Engineer: The target is the transcriptional activator RhaS, possibly just one domain of it: MTDSHAQRVARAVALLRTRFAEPVRIEALAKAAGMSLSAFHVHFRSITSLTPLQFQKQLRLIEARRRMLSLGEAISDAAYAVGYESVPQFTREYGRMFGQPPARDVREARARMNAAAA

The starting minibinder is: MTEYEKEIKKEIKRKLKEAGVDVNDPRQSPPEILFYLIILIFQAFEVAKDKKVSEKVKKEIKNAVLDFLEENGLTEKFPKLKKLVEELYKQ

The predicted pose of the binder on its target:
């Protein structure tokens, strides 16, 4: 059975979804998709609208947000857990993605929980 | 729609709520919503392609995803998503 480009990219996405917190080599993603490196770059962006690096960054930020808002982890702990080595860099990228820095996001989420409990 | 398809749609809604995503909230940016939807589509496909999942269940997962997208106006807002689902489930 011949896989579609979407099905091939799905294998690379699956690898990213399980290993986003680690350094992931682009060659490993292309191998998982069964594609040459150049074909992988083209089809990954066509299918996902993002480069592999951008996709990994967004996975990291989404998971960090879940850790902070749902599990109550400290901001620095969440940042390190998802593979950031710099909390200032994490804060800037988080703000760019979610529209506000992590500390404000956490404060507002806790305020909503307190209002709902009242 | 089968009862299982309805349950899958409930799970999709729960996962979006857990992520803080409301697909109908005009304050949330379309690129952020699109990224979460793409993740959910790939995540659902990972479940559907498990060798322990029957072809009937695989079809039910596909239909639940497509129905969720359609009933929320997401196939019109993001036309790429329906095509992606169809390409993922192509035999």
């Amino acid at each position: 059975m011949t896989d579609s480009h979407a099905q091939r990219v799905a294998r690379a996405v699956a690898l990213l979804r399980t290993r986003f917190a680690e350094p992931v080599r682009i060659e490993a993603l292309a191998k998982a998709a069964g594609m040459s490196l150049s074909a992988f770059h083209v089809h990954f962006r066509s299918i996902t609208s993002l480069t592999p690096l951008q996709f990994q960054k967004q996975l990291r930020l989404i998971e960090a947000r879940r850790r902070m808002l749902s599990l109550g982890e400290a901001i620095s702990d969440a940042a390190y857990a998802v593979g950031y080595e710099s909390v200032p860099q994490f804060t800037r990228e988080y703000g760019r993605m979610f529209g506000q820095p992590p500390a404000r996001d956490v404060r507002e989420a806790r305020a909503r929980m307190n209002a709902a409990a009242a | 729609m089968t009862e299982y398809e309805k349950e899958i749609k409930k799970e999709i809604k729960r996962k979006l709520k857990e992520a803080g995503v409301d697909v109908n909230d005009p304050r949330q940016s379309p690129p952020e919503i699109l990224f979460y939807l793409i993740i959910l589509i790939f995540q659902a496909f990972e479940v559907a392609k498990d060798k322990k999942v029957s072809e009937k269940v695989k079809k039910e997962i596909k239909n639940a995803v497509l129905d969720f997208l359609e009933e929320n106006g997401l196939t019109e807002k993001f036309p790429k998503l329906k095509k992606l689902v169809e390409e993922l489930y192509k035999q």

How does it sit?

Analyst: All structures and binding effects here are model predictions, and experiments might disagree. Binder helix 2 lies along a largely nonpolar target surface running from Ala10 and Val13 to Phe55, Leu59 and Ile62. Binder helix 4 and the tail meet target residues around Gln7 and Ile47. This design is our initial reference.

Engineer: What do F35Y, E46Q and K90L do together?

Analyst: Binder Phe35 nestles among target Leu50, Phe55, Gln58, Leu59 and Ile62. Binder Glu46 touches target Ala14, and Lys90 makes a backbone hydrogen bond with target Gln7. The variant is predicted to bind far worse, with no reliable placement. Burying tyrosine's hydroxyl may be costly, but the swaps can't be separated.

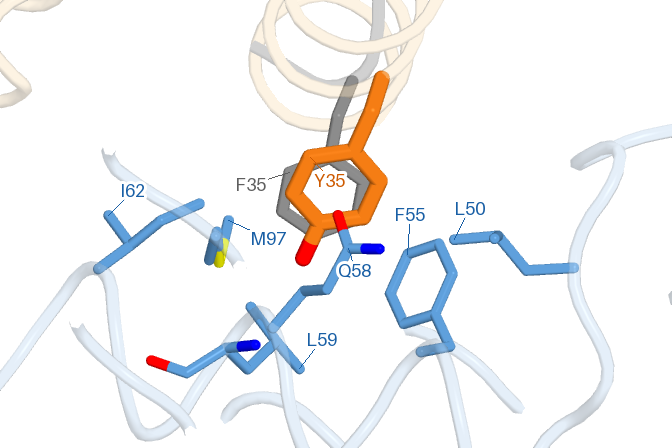
F35Y near target Phe55, Leu59 and Ile62, with old side chains gray, new ones orange and target residues blue. Throughout, dashed lines are the polar contacts of just the one model drawn; the text follows the consensus of the predictions, so the two can differ.

Engineer: And E32D?

Analyst: Binder Glu32 forms a salt bridge with target Arg65 and lies against Phe98. The modelled interface deteriorates sharply. Aspartate loses both and touches target Met97, perhaps leaving its charge uncompensated beside nonpolar residues.

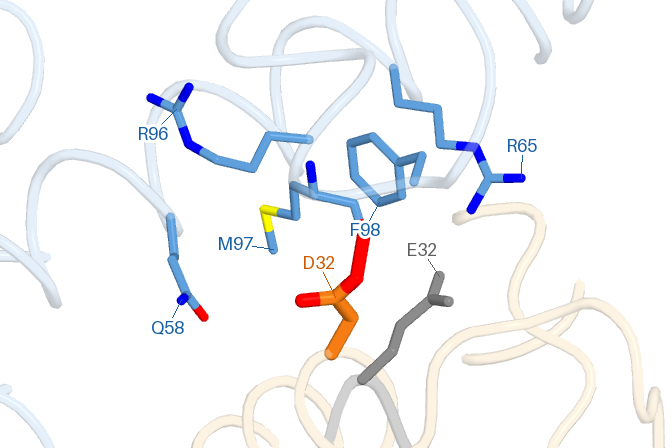
E32D beside target Arg65, Met97 and Phe98.

Engineer: How about F45W, L84I and L88D?

Analyst: Binder Phe45 rests on target Ala10, Leu84 grazes target Ala6 and Ile47, and Leu88 covers target Ala6 while its backbone bonds to Gln7. The predicted effect is strongly negative, leaving the pose uncertain. Extra bulk or charge against those alanines could be responsible.

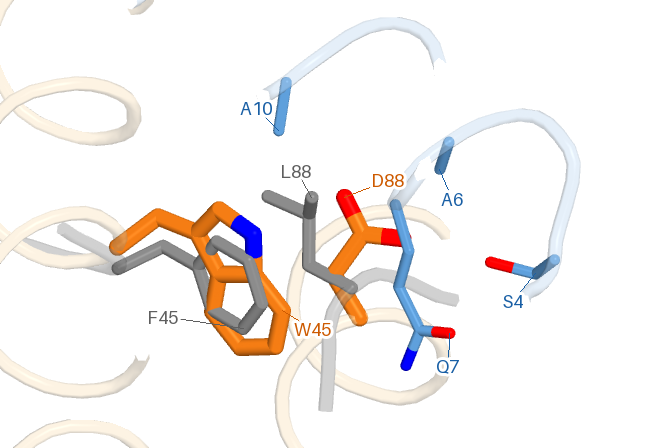
L88D and F45W overlaid on the reference pose, near target Ala6, Gln7 and Ala10.

Engineer: What about reversing a charge with K80E?

Analyst: Binder Lys80 hydrogen-bonds to target Ser49 and the Ser46 backbone, and leans on Ile47. The variant scores level with the reference, which stays. Glutamate finds no lasting partner, so those contacts seem dispensable.

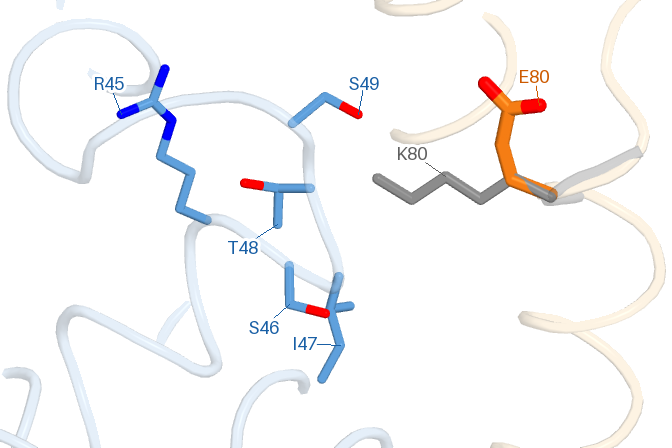
K80E beside target Ser46, Ile47 and Ser49.

Engineer: Then F35S, Y89E and Q91D?

Analyst: Binder Phe35 fills its nonpolar patch, while Tyr89 and Gln91 only brush target Gln7 and Met1. This set is predicted to diminish binding greatly. The pose shifts: Ser35 bonds to target Gln58, Asp91 to target Ser4, and Glu89 has no steady partner. Those bonds probably can't repay the lost packing and the broken salt bridge to target Arg65.

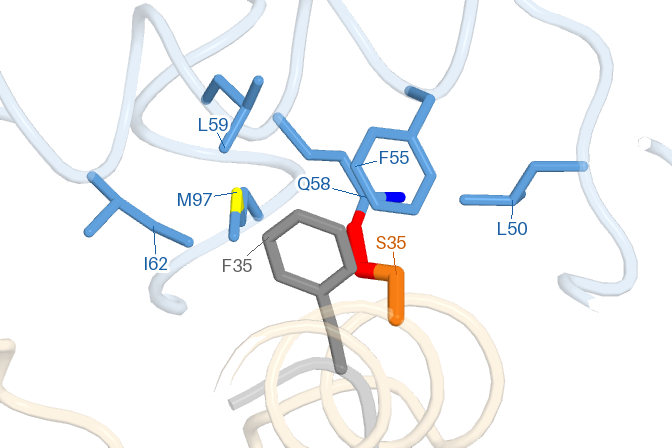
F35S among target Phe55, Gln58 and Ile62.

Engineer: What happens with F42R?

Analyst: Binder Phe42 sits against target Ala10, Val13 and Thr48. The variant scores far below the reference and has no dependable pose. This mostly nonpolar spot probably accommodates a charge poorly.

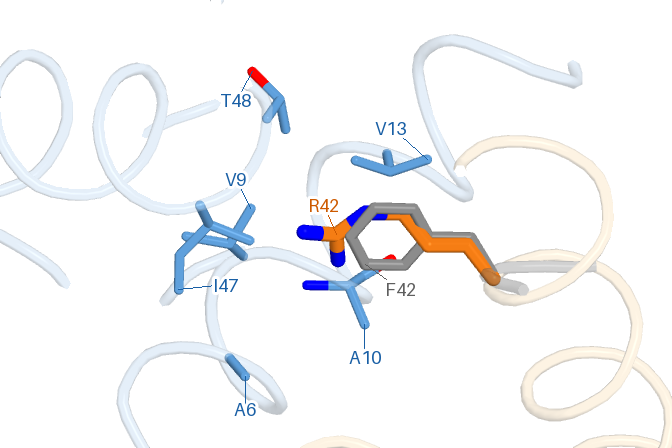
F42R overlaid on the reference pose, near target Ala10, Val13 and Thr48.

Engineer: And I39Y, K80I and E87Y?

Analyst: Binder Ile39 contacts target Phe55 and Leu59, Lys80 lies by target Ile47, and Glu87 has a backbone bond with target Ser4. The modelled interface deteriorates badly. In a shifted pose, Tyr39 reaches target Ile62 and Glu63, Ile80 meets target Ala10 and Ile47, and Tyr87 meets target Arg11. Binder Phe42 slides off target Ala10 and Thr48, possibly displaced by the added bulk.

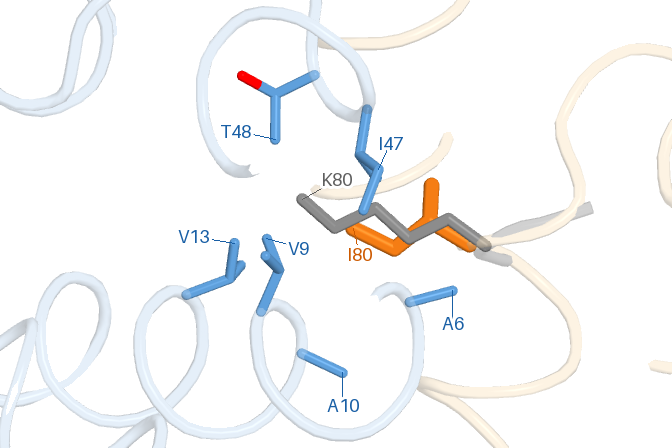
K80I near target Ala10 and Ile47, with the old binder overlaid on the new pose.

Engineer: What of F35L, Q43K and E46L?

Analyst: Besides Phe35 in its patch, these replace binder Gln43, against target Arg17, and Glu46, against target Ala14. The variant is predicted to bind much worse. Leu35 retains only target Phe55 and Gln58, Leu46 touches target Ala10, and Lys43 puts positive charge beside target Arg17. Thinner packing and repulsion may both contribute.

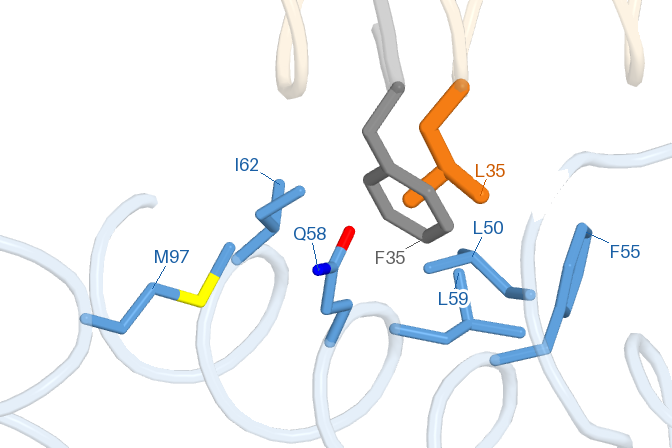
F35L among target Phe55, Gln58 and Leu59.

Engineer: How does I38Q fare?

Analyst: Binder Ile38 rests against target Thr48. The swap is predicted to boost binding, and this variant becomes the reference. Gln38 hydrogen-bonds to that threonine's backbone, and binder Glu18 gains a backbone bond with target Ser70. A side chain without isoleucine's branch near the backbone may fit more easily here.

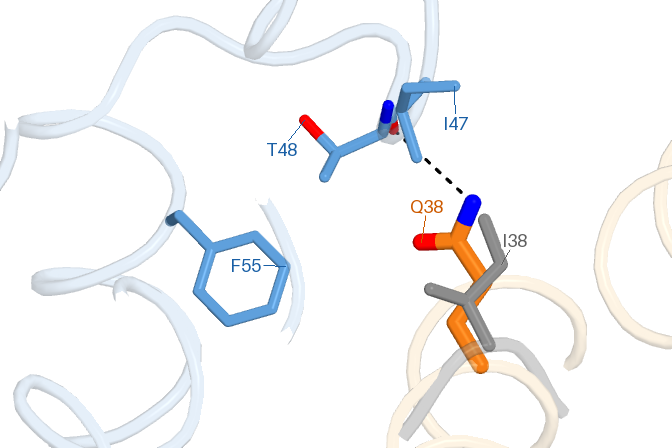
I38Q beside target Ile47, Thr48 and Phe55.

Engineer: From there, F35D, F42Q and E46K?

Analyst: Binder Phe35 occupies the patch around target Phe55, Phe42 covers target Ala10 and Val13, and Glu46 touches target Ala14. The predicted effect is heavily negative, with no convincing pose. Making both aromatic positions polar likely removes much of the hydrophobic contact.

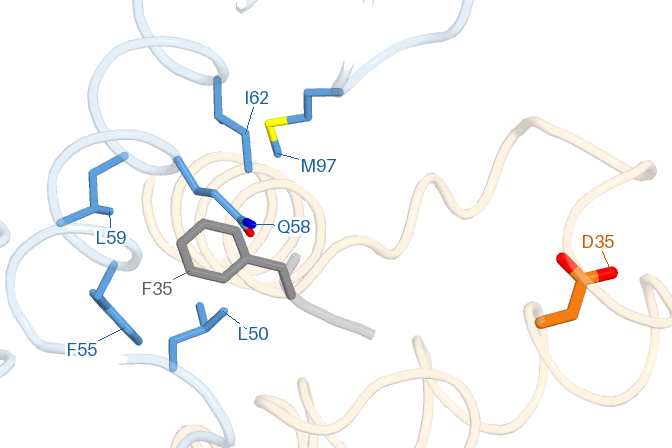
F35D overlaid on the reference pose, near target Phe55, Leu59 and Ile62.

Engineer: And F35G, F42Y and E46S?

Analyst: The same binder residues, with the same contacts, are replaced. This variant scores far below the reference and can't be placed reliably. Glycine would leave the patch empty and can weaken a helix, so tyrosine's own effect is unknown.

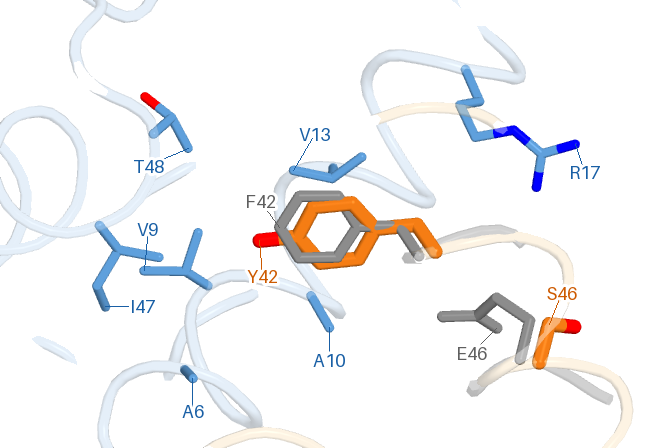
F42Y and E46S near target Ala10, Val13 and Arg17.

Engineer: What about F35M, Y36A and Q38L?

Analyst: Binder Phe35 and Tyr36 both contact target Ile62, and Gln38 bonds to the target's Thr48 backbone. Predicted binding is essentially unchanged, so the reference stays. Met35 keeps all of the target patch except Leu50, Leu38 lies against target Thr48, and Ala36 only skims target Ile62. Flexible, nonpolar methionine seems a workable substitute.

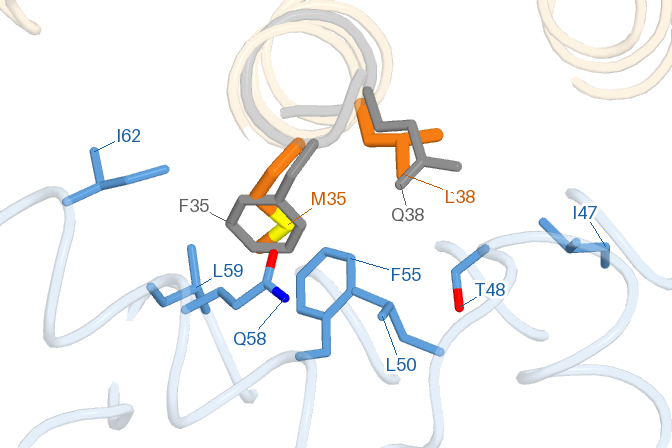
F35M and Q38L near target Thr48, Phe55 and Ile62.

Engineer: Does L34H matter?

Analyst: Binder Leu34 has no lasting contact with the target. The variant is predicted to bind far worse, and its pose is uncertain. The contacts don't explain this; perhaps leucine supports the binder's own fold.

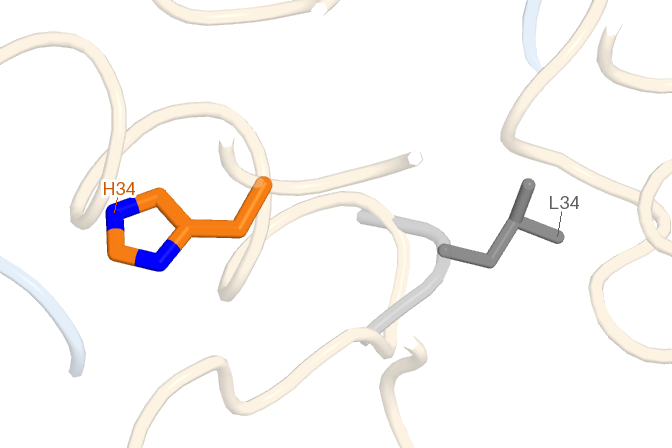
L34H overlaid on the reference pose, with no target residue near enough to draw.

Engineer: And E32A with F35M and Q38L?

Analyst: Binder Glu32 pairs with target Arg65 and touches Phe98, Phe35 fills its patch, and Gln38 bonds to target Thr48. The modelled interface improves, and all three swaps enter the reference. Ala32 meets target Met97 and Phe98, Met35 also reaches target Met97, and Leu38 rests on target Thr48. Binder Ala19 and Gly20 gain backbone bonds with target Arg65, and Gly20 another with Arg112. Removing a charge may let this end settle closer, though neither E32A nor restored Tyr36 is isolated from the earlier Met35 variant.

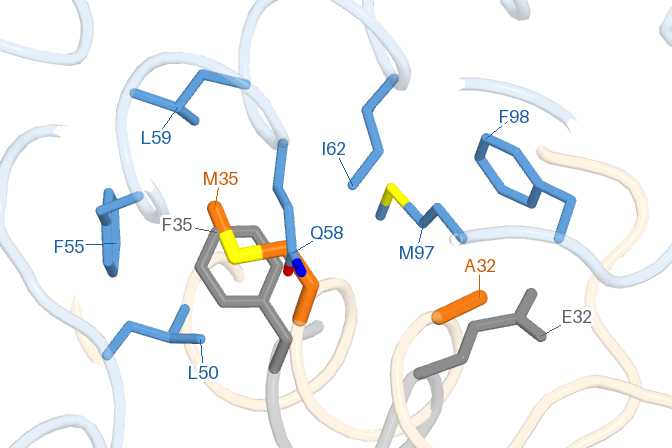
F35M and E32A near target Phe55, Met97 and Phe98.

Engineer: How about K80R, L84V and L88Q?

Analyst: Binder Lys80 bonds to the target's Ser46 backbone, Leu84 grazes target Ala6 and Ile47, and Leu88 meets target Ala6 and Gln7. Together the swaps are predicted to diminish binding severely, leaving no trustworthy pose. Position 80 tolerates glutamate in the earlier variant, so losing the leucines is the likelier cause.

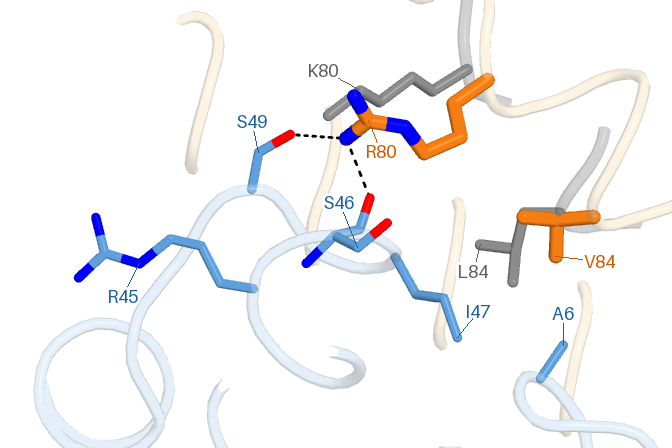
K80R and L84V near target Ala6, Ser46 and Ile47.

Engineer: And F42L?

Analyst: Binder Phe42 spans target Ala10, Val13 and Thr48. The variant scores below the reference. Leucine keeps the first two but misses Thr48, suggesting that size matters here as well as nonpolar character.

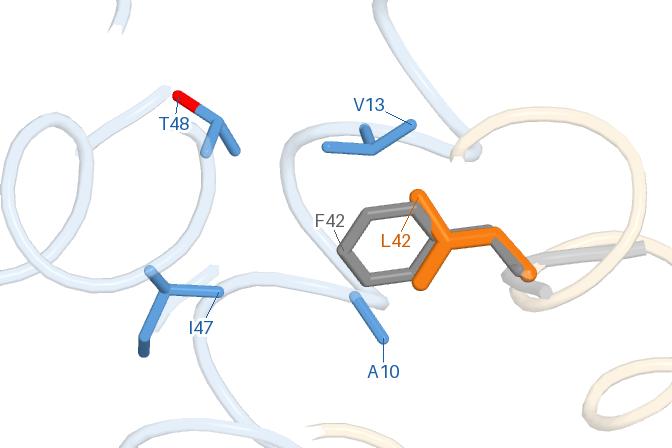
F42L near target Ala10, Val13 and Thr48.

Engineer: What does L38Q do?

Analyst: Binder Leu38 lies against target Thr48. The predicted effect is neutral, and leucine stays. Glutamine both touches that threonine and bonds to its backbone, so the hydrogen bond appears optional.

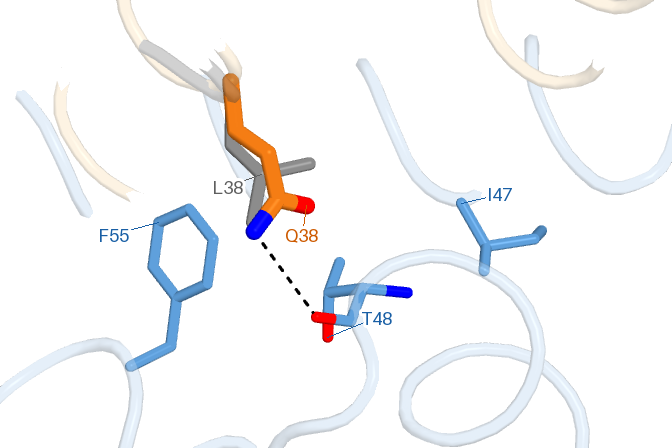
L38Q beside target Ile47, Thr48 and Phe55.

Engineer: Which design comes out best?

Analyst: The one carrying E32A, F35M and I38L relative to the start. It is predicted to bind far better, with a confidently modelled interface: MTEYEKEIKKEIKRKLKEAGVDVNDPRQSPPAILMYLLILIFQAFEVAKDKKVSEKVKKEIKNAVLDFLEENGLTEKFPKLKKLVEELYKQ

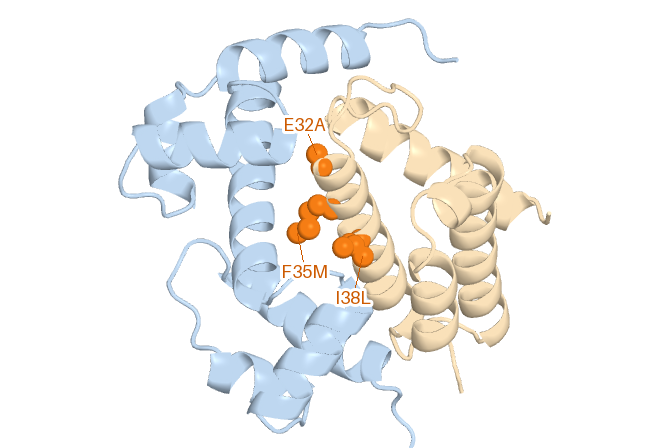
The final complex, with the target pale blue, the binder pale orange and side chains differing from the start as orange spheres.

Engineer: So what does this target want?

Analyst: The predictions favor a nonpolar face on binder helix 2: methionine or phenylalanine at 35 against target Phe55, Leu59 and Ile62, isoleucine at 39 beside it, and phenylalanine at 42 over target Ala10, Val13 and Thr48. Binder position 38 takes leucine or glutamine. Alanine at 32 suits target Met97 and Phe98 in the best combination, without any salt bridge, while Lys80 seems replaceable.

They disfavor Asp32, His34, and Arg42 or Leu42 in the binder. On weaker evidence, from combined swaps, avoid small or polar residues at 35, extra bulk at 39, positive charge facing target Arg17, and replacing the leucines at 84 and 88.